# Shaping an antibody Fv against a thiamine-binding protein

The target, a thiamine-binding protein from Nesterenkonia: MLVAFSVAPATADTPEGSVSAAVAEAVRIVRASGLPHETTSMFTTLEGEWDEVFEVIRRATDAVTAVSSRVSLVIKADIRPGFTHQLTEKVTRLEQQLNRE

The starting Fv: VH: QVQLQESGPGLVAPSQSLSITCTVSGFSLTNYYVNWVRQPPGKGLEWLGMIWSSGRTSYNSALKSRLSISKDNSKSQVFLKMNSLHTDDTARYYCAREESFEIDYWGQGTTLTVSS VL: DIVLTQSPASLSASVGETVTITCRASGNIYGLFAWYQQKQGKSPQLLVYSMSKLADGVPSRFSGSGSGTQYSLKINSLQPEDFGSYYCQHQNLFGSTFGGGTKLEIK

In silico complex, binder last:
């Protein structure tokens, strides 16, 4: 499955240094998960099985709940049973279409 | 207080099976991963496998065909089974709690001797 | 699989000396890296986690550092209680690996 998620503190009274450390920990969790991933300015996209992807999301969320009493978590999943390597193929397919006249 | 304690048979014959129980207290198995690690006499640490809080398992690739890890959350127990024992499996066996990609608490370990 | 190459395998030093133990990873491990101390006859104990953070109760004479594939444990002003074995470790969601260990002995 291909899953995009975004996690952020939802309160203004968390110390800035604590937020920076929590964000760094969440990024470290994604990078070290061993799952294919891509991070944009708004979302991190993961590819993997249900339990793999949601474990990464849970750990990344826990890093933010450690410093914030309220957290906003947004998840969007694209589930195509039997398909793999979707993260790379979607970008490649789009580029192929854009290059056709 | 977080505690882990291993119990096993001590001595087992070659080709037989090992079963070791890790009993935990001070934390819930639904919230933490548990790892199994062994140490042959006078040698280093060798990771065997782990069980996630969800019950998913992963194993050392060299030993995967002989290992099984399971748990009973209600009894606070984690189980290691190893089949087809060799004398090279003689070691001290540890269970250990993982948090945030490092092992923070270790059991005392239990010694297994594989000998005819 | 990630392989950790730890060096030296053994080290002799005197009380008061400073020593460094190194660990090289076969690929980038993104700071998911820990050091363990094991005294003879005892279970291993967490010493440094997240490559540079000291576990509770660990004296400040211990320090961890590194990035990418190269990691080090430094022990300033060795004390009698520091002699024993040291292991580096990497873990992710799918598994764990240990370095071969370094036995630190009194000279």
């Amino acid at each position: 499955m291909l899953v995009a998620f975004s996690v952020a503190p939802a309160t203004a009274d968390t110390p800035e240094g604590s937020v920076s450390a929590a964000v760094a920990e969440a990024v470290r969790i994604v990078r070290a998960s061993g799952l294919p991933h891509e991070t944009t300015s708004m979302f991190t996209t993961l590819e993997g099985e249900w339990d793999e992807v949601f474990e990464v999301i849970r750990r990344a969320t826990d890093a933010v709940t450690a410093v914030s009493s309220r957290v906003s978590l947004v998840i969007k999943a694209d589930i195509r049973p039997g398909f793999t390597h979707q993260l790379t193929e979607k970008v490649t397919r789009l580029e192929q279409q854009l290059n056709r006249e | 207080q977080v505690q882990l304690q291993e119990s096993g048979p001590g001595l087992v014959a070659p080709s037989q099976s090992l079963s070791i129980t890790c009993t935990v207290s001070g934390f819930s198995l639904t919230n933490y991963y548990v790892n199994w690690v062994r140490q042959p006499p006078g040698k280093g640490l060798e990771w065997l496998g782990m069980i996630w809080s969800s019950g998913r398992t992963s194993y050392n690739s060299a030993l995967k065909s002989r290992l099984s890890i399971s748990k009973d959350n209600s009894k606070s127990q984690v189980f290691l089974k190893m089949n087809s024992l060799h004398t090279d499996d003689t070691a001290r066996y540890y269970c250990a709690r993982e948090e945030s990609f490092e092992i923070d608490y270790w059991g005392q370990g239990t010694t297994l001797t594989v000998s005819s | 699989d990630i392989v950790l190459t730890q060096s030296p395998a053994s080290l002799s030093a005197s009380v008061g000396e400073t020593v460094t133990i190194t660990c090289r990873a076969s690929g980038n491990i993104y700071g998911l890296f820990a050091w363990y101390q094991q005294k003879q006859g005892k279970s291993p104990q967490l010493l440094v986690y997240s490559m540079s953070k000291l576990a509770d109760g660990v004296p400040s004479r211990f320090s961890g550092s590194g990035s990418g594939t190269q990691y080090s444990l430094k022990i300033n002003s060795l004390q009698p209680e520091d002699f024993g074995s040291y292991y580096c470790q990497h873990q992710n969601l799918f598994g764990s690996t240990f370095g071969g260990g370094t036995k630190l002995e009194i000279k």

The site includes a helical stretch around target Arg28 and Ala32, a loop at Gly34 and Leu35, and a helical stretch carrying Asp51, Glu52, Glu55 and Arg59. Binder residues are marked heavy or light, and all others belong to the target. Numbering is sequential along each chain. Every structure and binding change here is a computed prediction, not an observation.

## The two helical stretches

What is the consequence of heavy Y33W for target engagement? Heavy Tyr33 lies against Glu55 and hydrogen-bonds to it.

Engagement is predicted to strengthen, and the edit is kept. Tryptophan stays against Glu55 without the hydrogen bond, while light Leu93 gains contact with Glu52 and heavy Trp52 leaves Glu55. The broader ring may pack well enough to outweigh the lost bond.

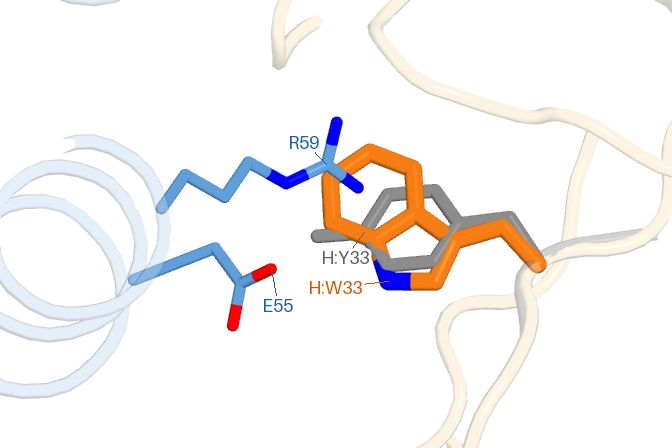
Heavy Y33W near Glu55 and Arg59, with the old side chain overlaid in gray, the new one orange and target residues blue. Each close-up shows one of several predicted models, with close polar atoms joined by dashes; a bond that most other predictions lack is treated as absent in the text.

True or false: light L32I makes the best design so far a weaker binder? Light Leu32 rests on Arg28 and Ala32.

True, predicted binding becomes far weaker, so leucine stays. No reliable bound arrangement emerges. Isoleucine is the same size but branches nearer the backbone, which suggests that shape matters here.

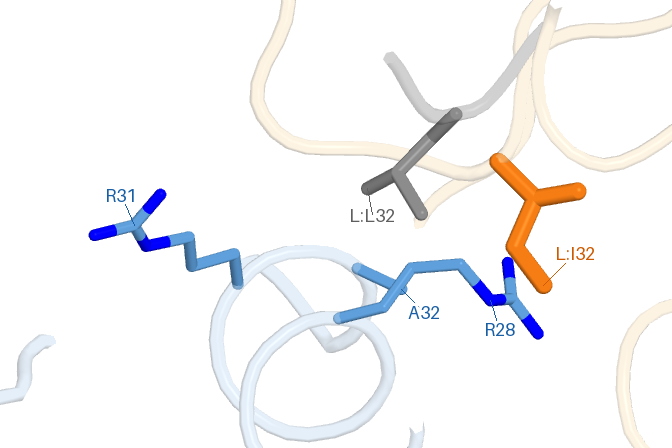
Light L32I overlaid on the earlier pose, beside Arg28, Arg31 and Ala32.

If the binder carried heavy R56H+S100A+F101P and light L32W, would binding get stronger? Heavy Arg56 forms salt bridges with Asp51 and Glu52, heavy Ser100 grazes Arg59, and heavy Phe101 meets Ile29, Ala32 and Arg59. Light Leu32 touches Arg28 and Ala32.

No, it is expected to weaken greatly, and the edits are dropped. The Fv cannot be placed with confidence. Lost charge pairing or a proline reshaping the loop could contribute, but no edit is isolated.

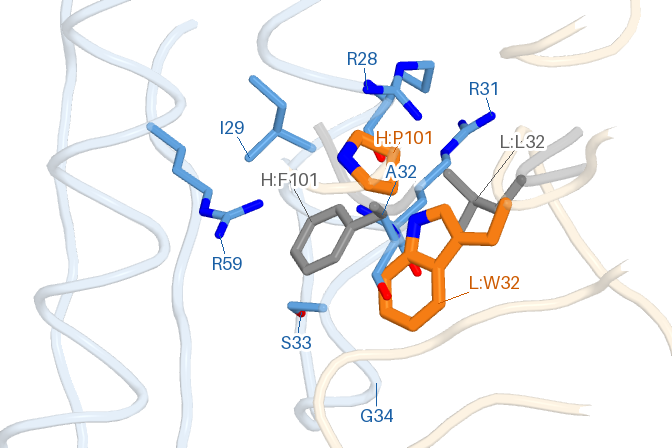
Light L32W and heavy F101P overlaid on the earlier pose, near Arg28, Ile29, Ala32 and Arg59.

What does heavy W33H+W52R do to engagement? Heavy Trp33 covers Glu55, and heavy Trp52 covers Asp51 and Glu52.

Predicted engagement is much weaker, so both tryptophans stay. There is no dependable pose to inspect, but positive charge apparently cannot make up for losing two broad rings, even on this acidic patch.

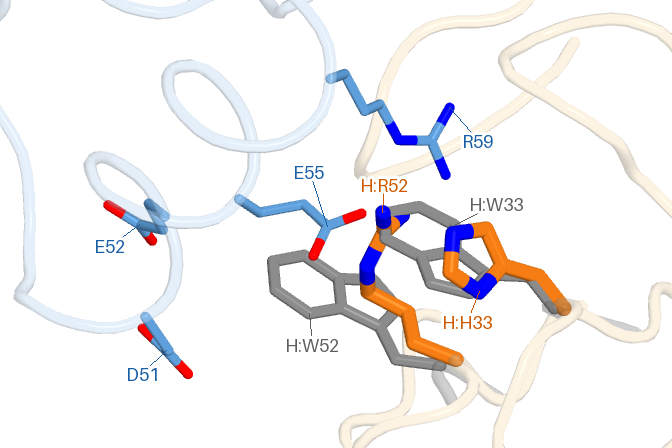
Heavy W33H+W52R overlaid on the earlier pose, near Asp51, Glu52 and Glu55.

## The CDR3 loops and their surroundings

True or false: heavy S100E with light Y30L+L93G+F94I weakens binding? Heavy Ser100 skims Arg59, light Tyr30 touches Arg31, and light Phe94 covers Gly34, Leu35 and Glu52. Light Leu93 shares a backbone hydrogen bond with Ser33 and nestles among Ser33, Leu35, Glu52, Glu55 and Val56.

True, modelled binding falls sharply, and the design is set aside. Its placement is uncertain. Glycine removes a well-connected side chain, one plausible cause among several.

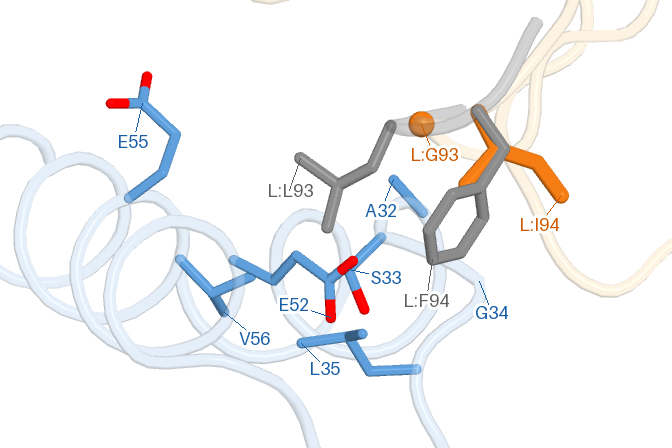
Light L93G+F94I overlaid on the earlier pose, near Ser33, Gly34, Leu35 and Glu52.

Would binding get stronger with heavy F101W and light H90F? Heavy Phe101 lies against Ile29, Ala32 and Arg59, while light His90 has no lasting target contact.

Yes, it is predicted to, and both edits carry forward. Heavy Trp101 contacts Ile29, Ser33 and Arg59 and hydrogen-bonds to the Ile29 backbone. Its ring NH, which phenylalanine lacks, may explain the gain, although light Phe90 could help without a steady contact of its own.

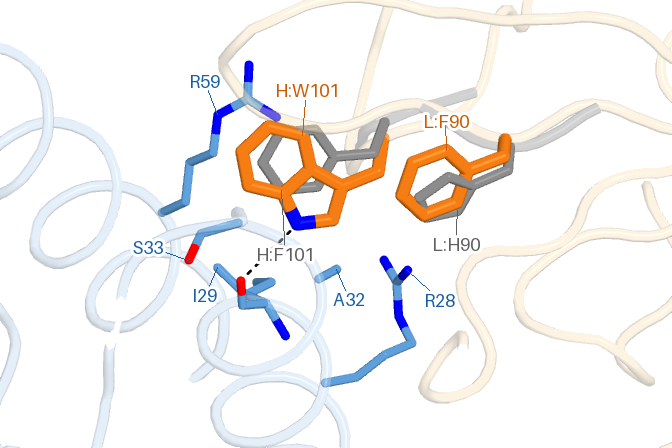
Heavy F101W and light H90F, with Ile29, Ser33 and Arg59.

How does light F94S affect engagement? Light Phe94 sits over Gly34, Leu35 and Glu52.

Computed engagement is far weaker, so phenylalanine stays. No trustworthy pose results. Small, polar serine probably cannot cover the target loop as a hydrophobic ring does.

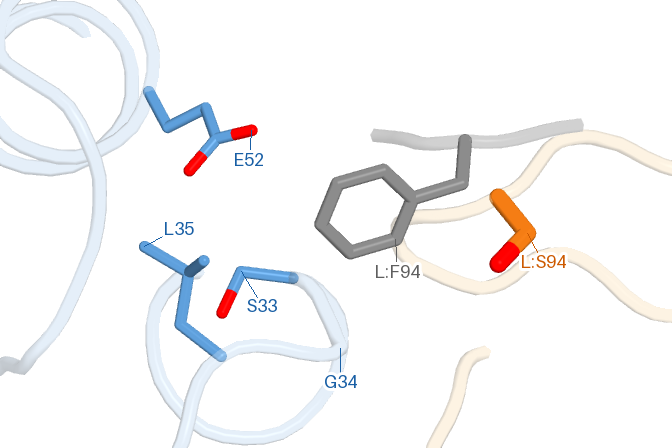
Light F94S overlaid on the earlier pose, beside Gly34, Leu35 and Glu52.

True or false: light Y30E+S50Y+N92Y+F94T makes a weaker binder? Light Tyr30 meets Arg31, light Ser50 brushes Glu25 and Arg28, light Asn92 touches Ser33, and light Phe94 covers the target loop and Glu52.

True, it is predicted to be much weaker, and nothing is kept. The bound arrangement is unresolved. Losing light Phe94 again may be enough, though the other edits could add to the cost.

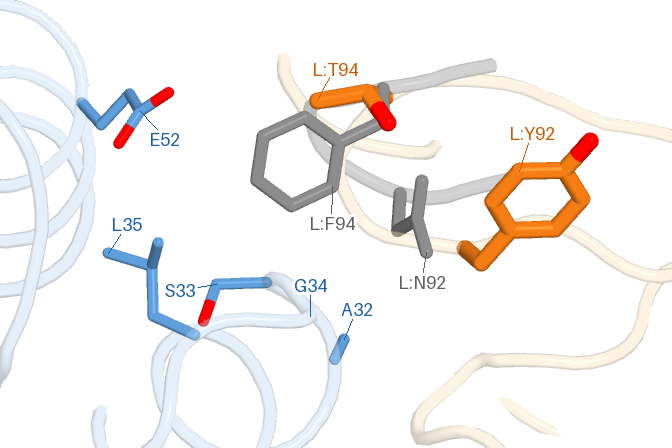
Light N92Y+F94T overlaid on the earlier pose, near Ser33, Gly34, Leu35 and Glu52.

If the binder carried heavy S54T+E102S, would it bind more strongly? Neither heavy Ser54 nor heavy Glu102 touches the target consistently.

Yes, modelled binding strengthens, making this the best design so far. Neither new residue makes a steady contact. Light Tyr30 gains Ala32 and heavy Trp101 loses Ser33, but these shifts do not clearly explain the gain.

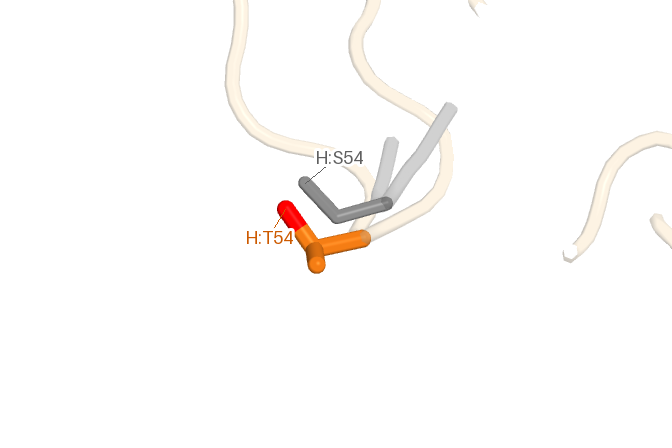
Heavy S54T, with no target residue close enough to draw.

## Around Ala32 and the charged helix

What follows for engagement from light L32V? Light Leu32 now touches Arg28, Ile29 and Ala32.

Expected engagement is weaker, and leucine is retained. Valine reaches only Ala32. Heavy Trp101 loses Ile29 and light Tyr30 loses packing against Arg28 and Ala32, despite new contacts elsewhere. Both valine and isoleucine branch near the backbone, which may fit poorly here, though why isoleucine fares worse is unclear.

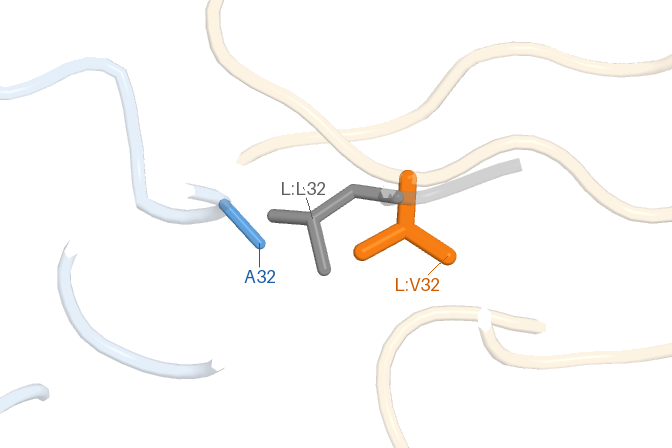
Light L32V beside Ala32, with the old side chain overlaid.

True or false: heavy E98S weakens binding? Heavy Glu98 forms a salt bridge with Arg59.

True, predicted binding drops steeply, so glutamate stays. Serine makes no steady target contact. Being short and neutral, it cannot replace the charge pair, which likely accounts for the loss.

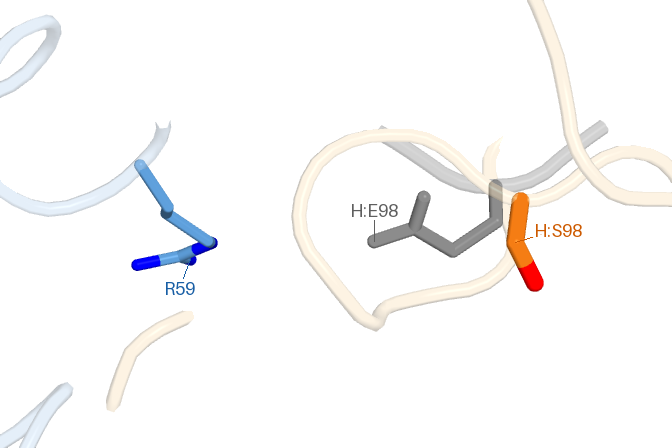
Heavy E98S with Arg59.

Would heavy R56K+S100D with light F33L+G95S strengthen binding? Heavy Arg56 pairs with Asp51 and Glu52, and heavy Ser100 just reaches Arg59. Light Phe33 and light Gly95 have no stable target contacts.

Yes, computed binding improves, and all these edits join the best design so far. Heavy Lys56 pairs only with Glu52, heavy Asp100 grazes Arg59, and the new light residues make no steady contact. Light Leu32 loses Ile29, and light Ser50 loses a hydrogen bond to Glu25. Negative charge near Arg59 might help, but the contacts leave the gain unexplained.

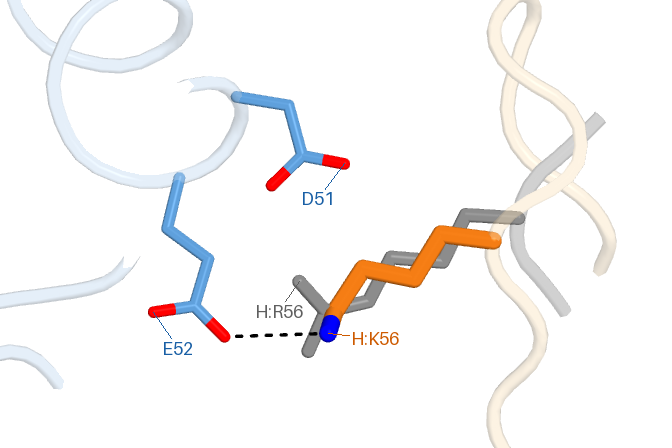
Heavy R56K beside Asp51 and Glu52.

What is the consequence of heavy W33F+E98D? Heavy Trp33 rests on Glu55, and heavy Glu98 pairs with Arg59.

Engagement is predicted to weaken, and the pair is dropped. Both interactions persist, while light Ser50 regains its bond to Glu25 and light Leu93 loses packing against Ser33. A smaller ring, a shorter acid or both may fit less well.

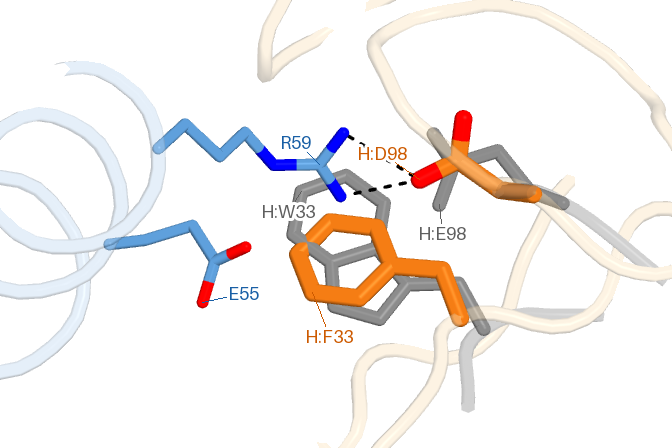
Heavy W33F+E98D beside Glu55 and Arg59.

True or false: heavy T54Q+E98D makes a weaker binder? Heavy Thr54 brushes Asp51, and heavy Glu98 bridges to Arg59.

True, modelled binding is far weaker, and neither edit is kept. Glutamine still brushes Asp51 and aspartate still pairs with Arg59, so the contacts offer no explanation. Heavy E98D recurs in weaker designs, suggesting that reach matters, but it is not tested alone.

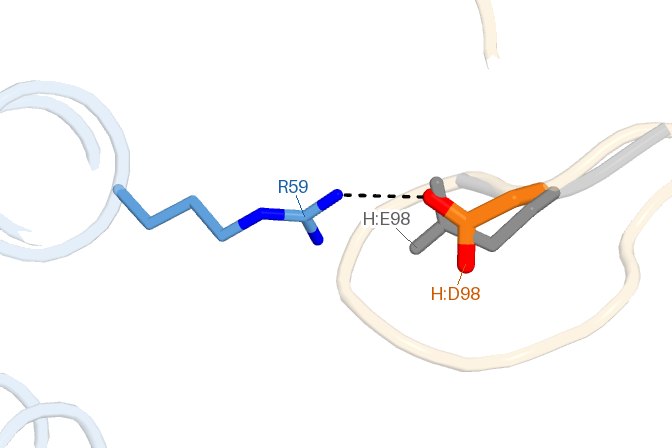
Heavy E98D beside Arg59.

## The light-chain loops

If the binder carried light Y30P, would binding get stronger? Light Tyr30 lies along Arg28, Arg31 and Ala32, and its backbone hydrogen-bonds to Arg28.

No, it is expected to weaken, so tyrosine stays. Proline keeps Arg31 and Ala32, and light Ser50 gains a bond to Glu25. Both interactions with Arg28 disappear, perhaps because proline is shorter and constrains the backbone.

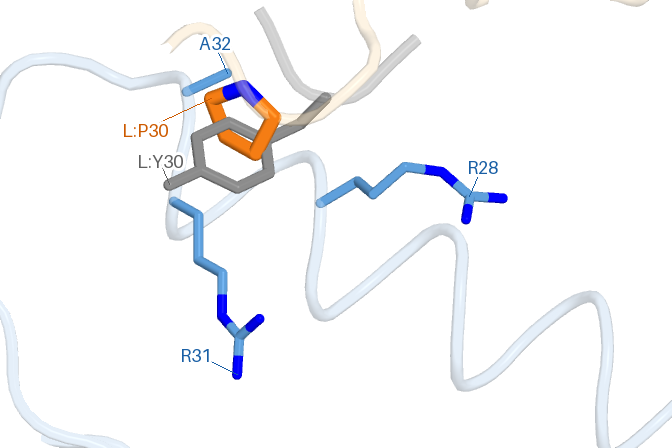
Light Y30P beside Arg28, Arg31 and Ala32.

How does engagement respond to light K53R+L93Q? Light Lys53 forms a salt bridge with Glu25. Light Leu93 bonds to the Ser33 backbone and fits between the target loop and Glu52, Glu55 and Val56.

Predicted engagement weakens, and the design is set aside. Arginine only skims Ala21 and Glu25. Glutamine keeps just Glu52, hydrogen-bonding to its backbone, while light Asn92 bonds to the Ala32 backbone. These new bonds seemingly do not repay the lost packing and salt bridge.

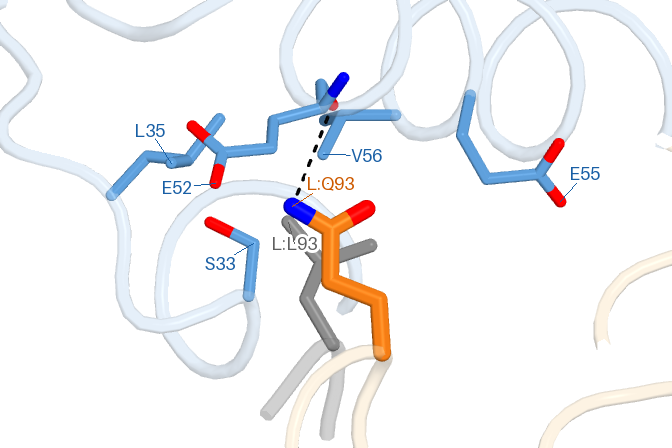
Light L93Q with Ser33, Leu35, Glu52, Glu55 and Val56.

True or false: heavy T54K with light Y30F+G31R+L32W weakens binding? Heavy Thr54 grazes Asp51, and light Gly31 grazes Arg28. Light Tyr30 and light Leu32 both contact Arg28 and Ala32, with the tyrosine also reaching Arg31.

True, computed binding weakens, and the edits are discarded. Heavy Lys54 stays marginal, while light Trp32 spreads over Glu25, Arg28, Ile29 and Ala32 and bonds to the Arg28 backbone. Light Phe30 keeps its packing but lacks the backbone bond to Arg28, and light Arg31 puts positive charge beside that arginine. Repulsion may offset the added contacts.

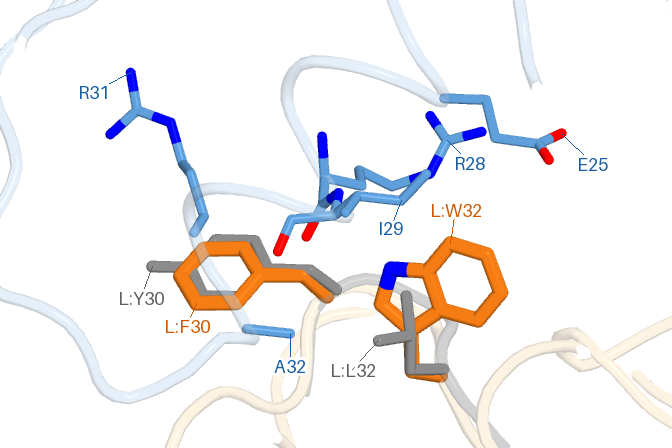
Light Y30F+L32W beside Glu25, Arg28, Ile29, Arg31 and Ala32.

## CDR-H1 and Glu55

Would the binder hold more strongly with heavy W33I? Heavy Trp33 lies against Glu55.

No, its hold is predicted to weaken, so tryptophan stays. Isoleucine loses Glu55 and only brushes Arg59, suggesting that this position needs a broad ring to reach along the glutamate.

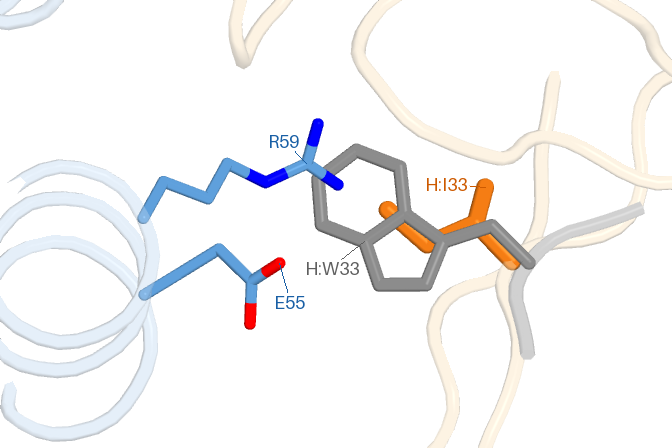
Heavy W33I with Glu55 and Arg59.

## The whole interface

The best design overall carries heavy Y33W+S54T+R56K+S100D+F101W+E102S and light F33L+H90F+G95S. It is predicted to bind far better than the start, with moderate confidence in the modelled interface.

Its sequence: VH: QVQLQESGPGLVAPSQSLSITCTVSGFSLTNYWVNWVRQPPGKGLEWLGMIWSTGKTSYNSALKSRLSISKDNSKSQVFLKMNSLHTDDTARYYCAREEDWSIDYWGQGTTLTVSS VL: DIVLTQSPASLSASVGETVTITCRASGNIYGLLAWYQQKQGKSPQLLVYSMSKLADGVPSRFSGSGSGTQYSLKINSLQPEDFGSYYCQFQNLFSSTFGGGTKLEIK

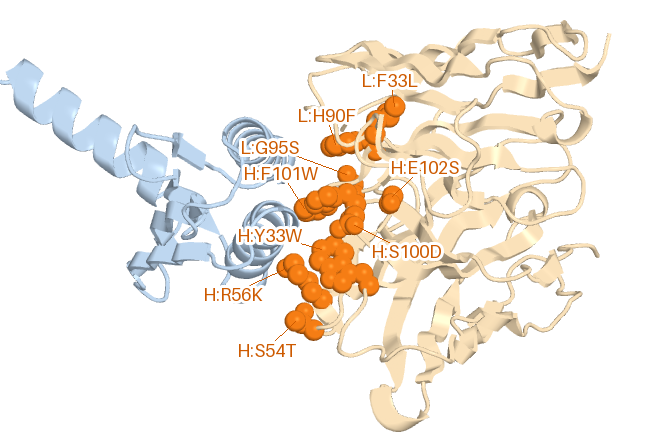
The final complex, with the target pale blue, the binder pale orange and side chains that differ from the start as orange spheres.

Along the Asp51 to Arg59 stretch, the predictions favor broad rings beside matched charges: heavy Trp33 on Glu55, heavy Trp52 on Asp51 and Glu52, heavy Lys56 paired with Glu52, and heavy Glu98 paired with Arg59. At the target loop they favor hydrophobic cover from light Leu93 and light Phe94. On the other helix they favor heavy Trp101 against Ile29, light Tyr30 and light Leu32 against Arg28 and Ala32, and light Lys53 opposite Glu25.

Single edits support the choices at heavy 33 and 98 and light 30, 32 and 94, while the rest rely on contacts and combined edits. The predictions argue against shrinking the contacting rings, removing the acid at heavy 98, or branching near the backbone at light 32. More tentatively, they disfavor shortening that acid or placing positive charge beside Arg28.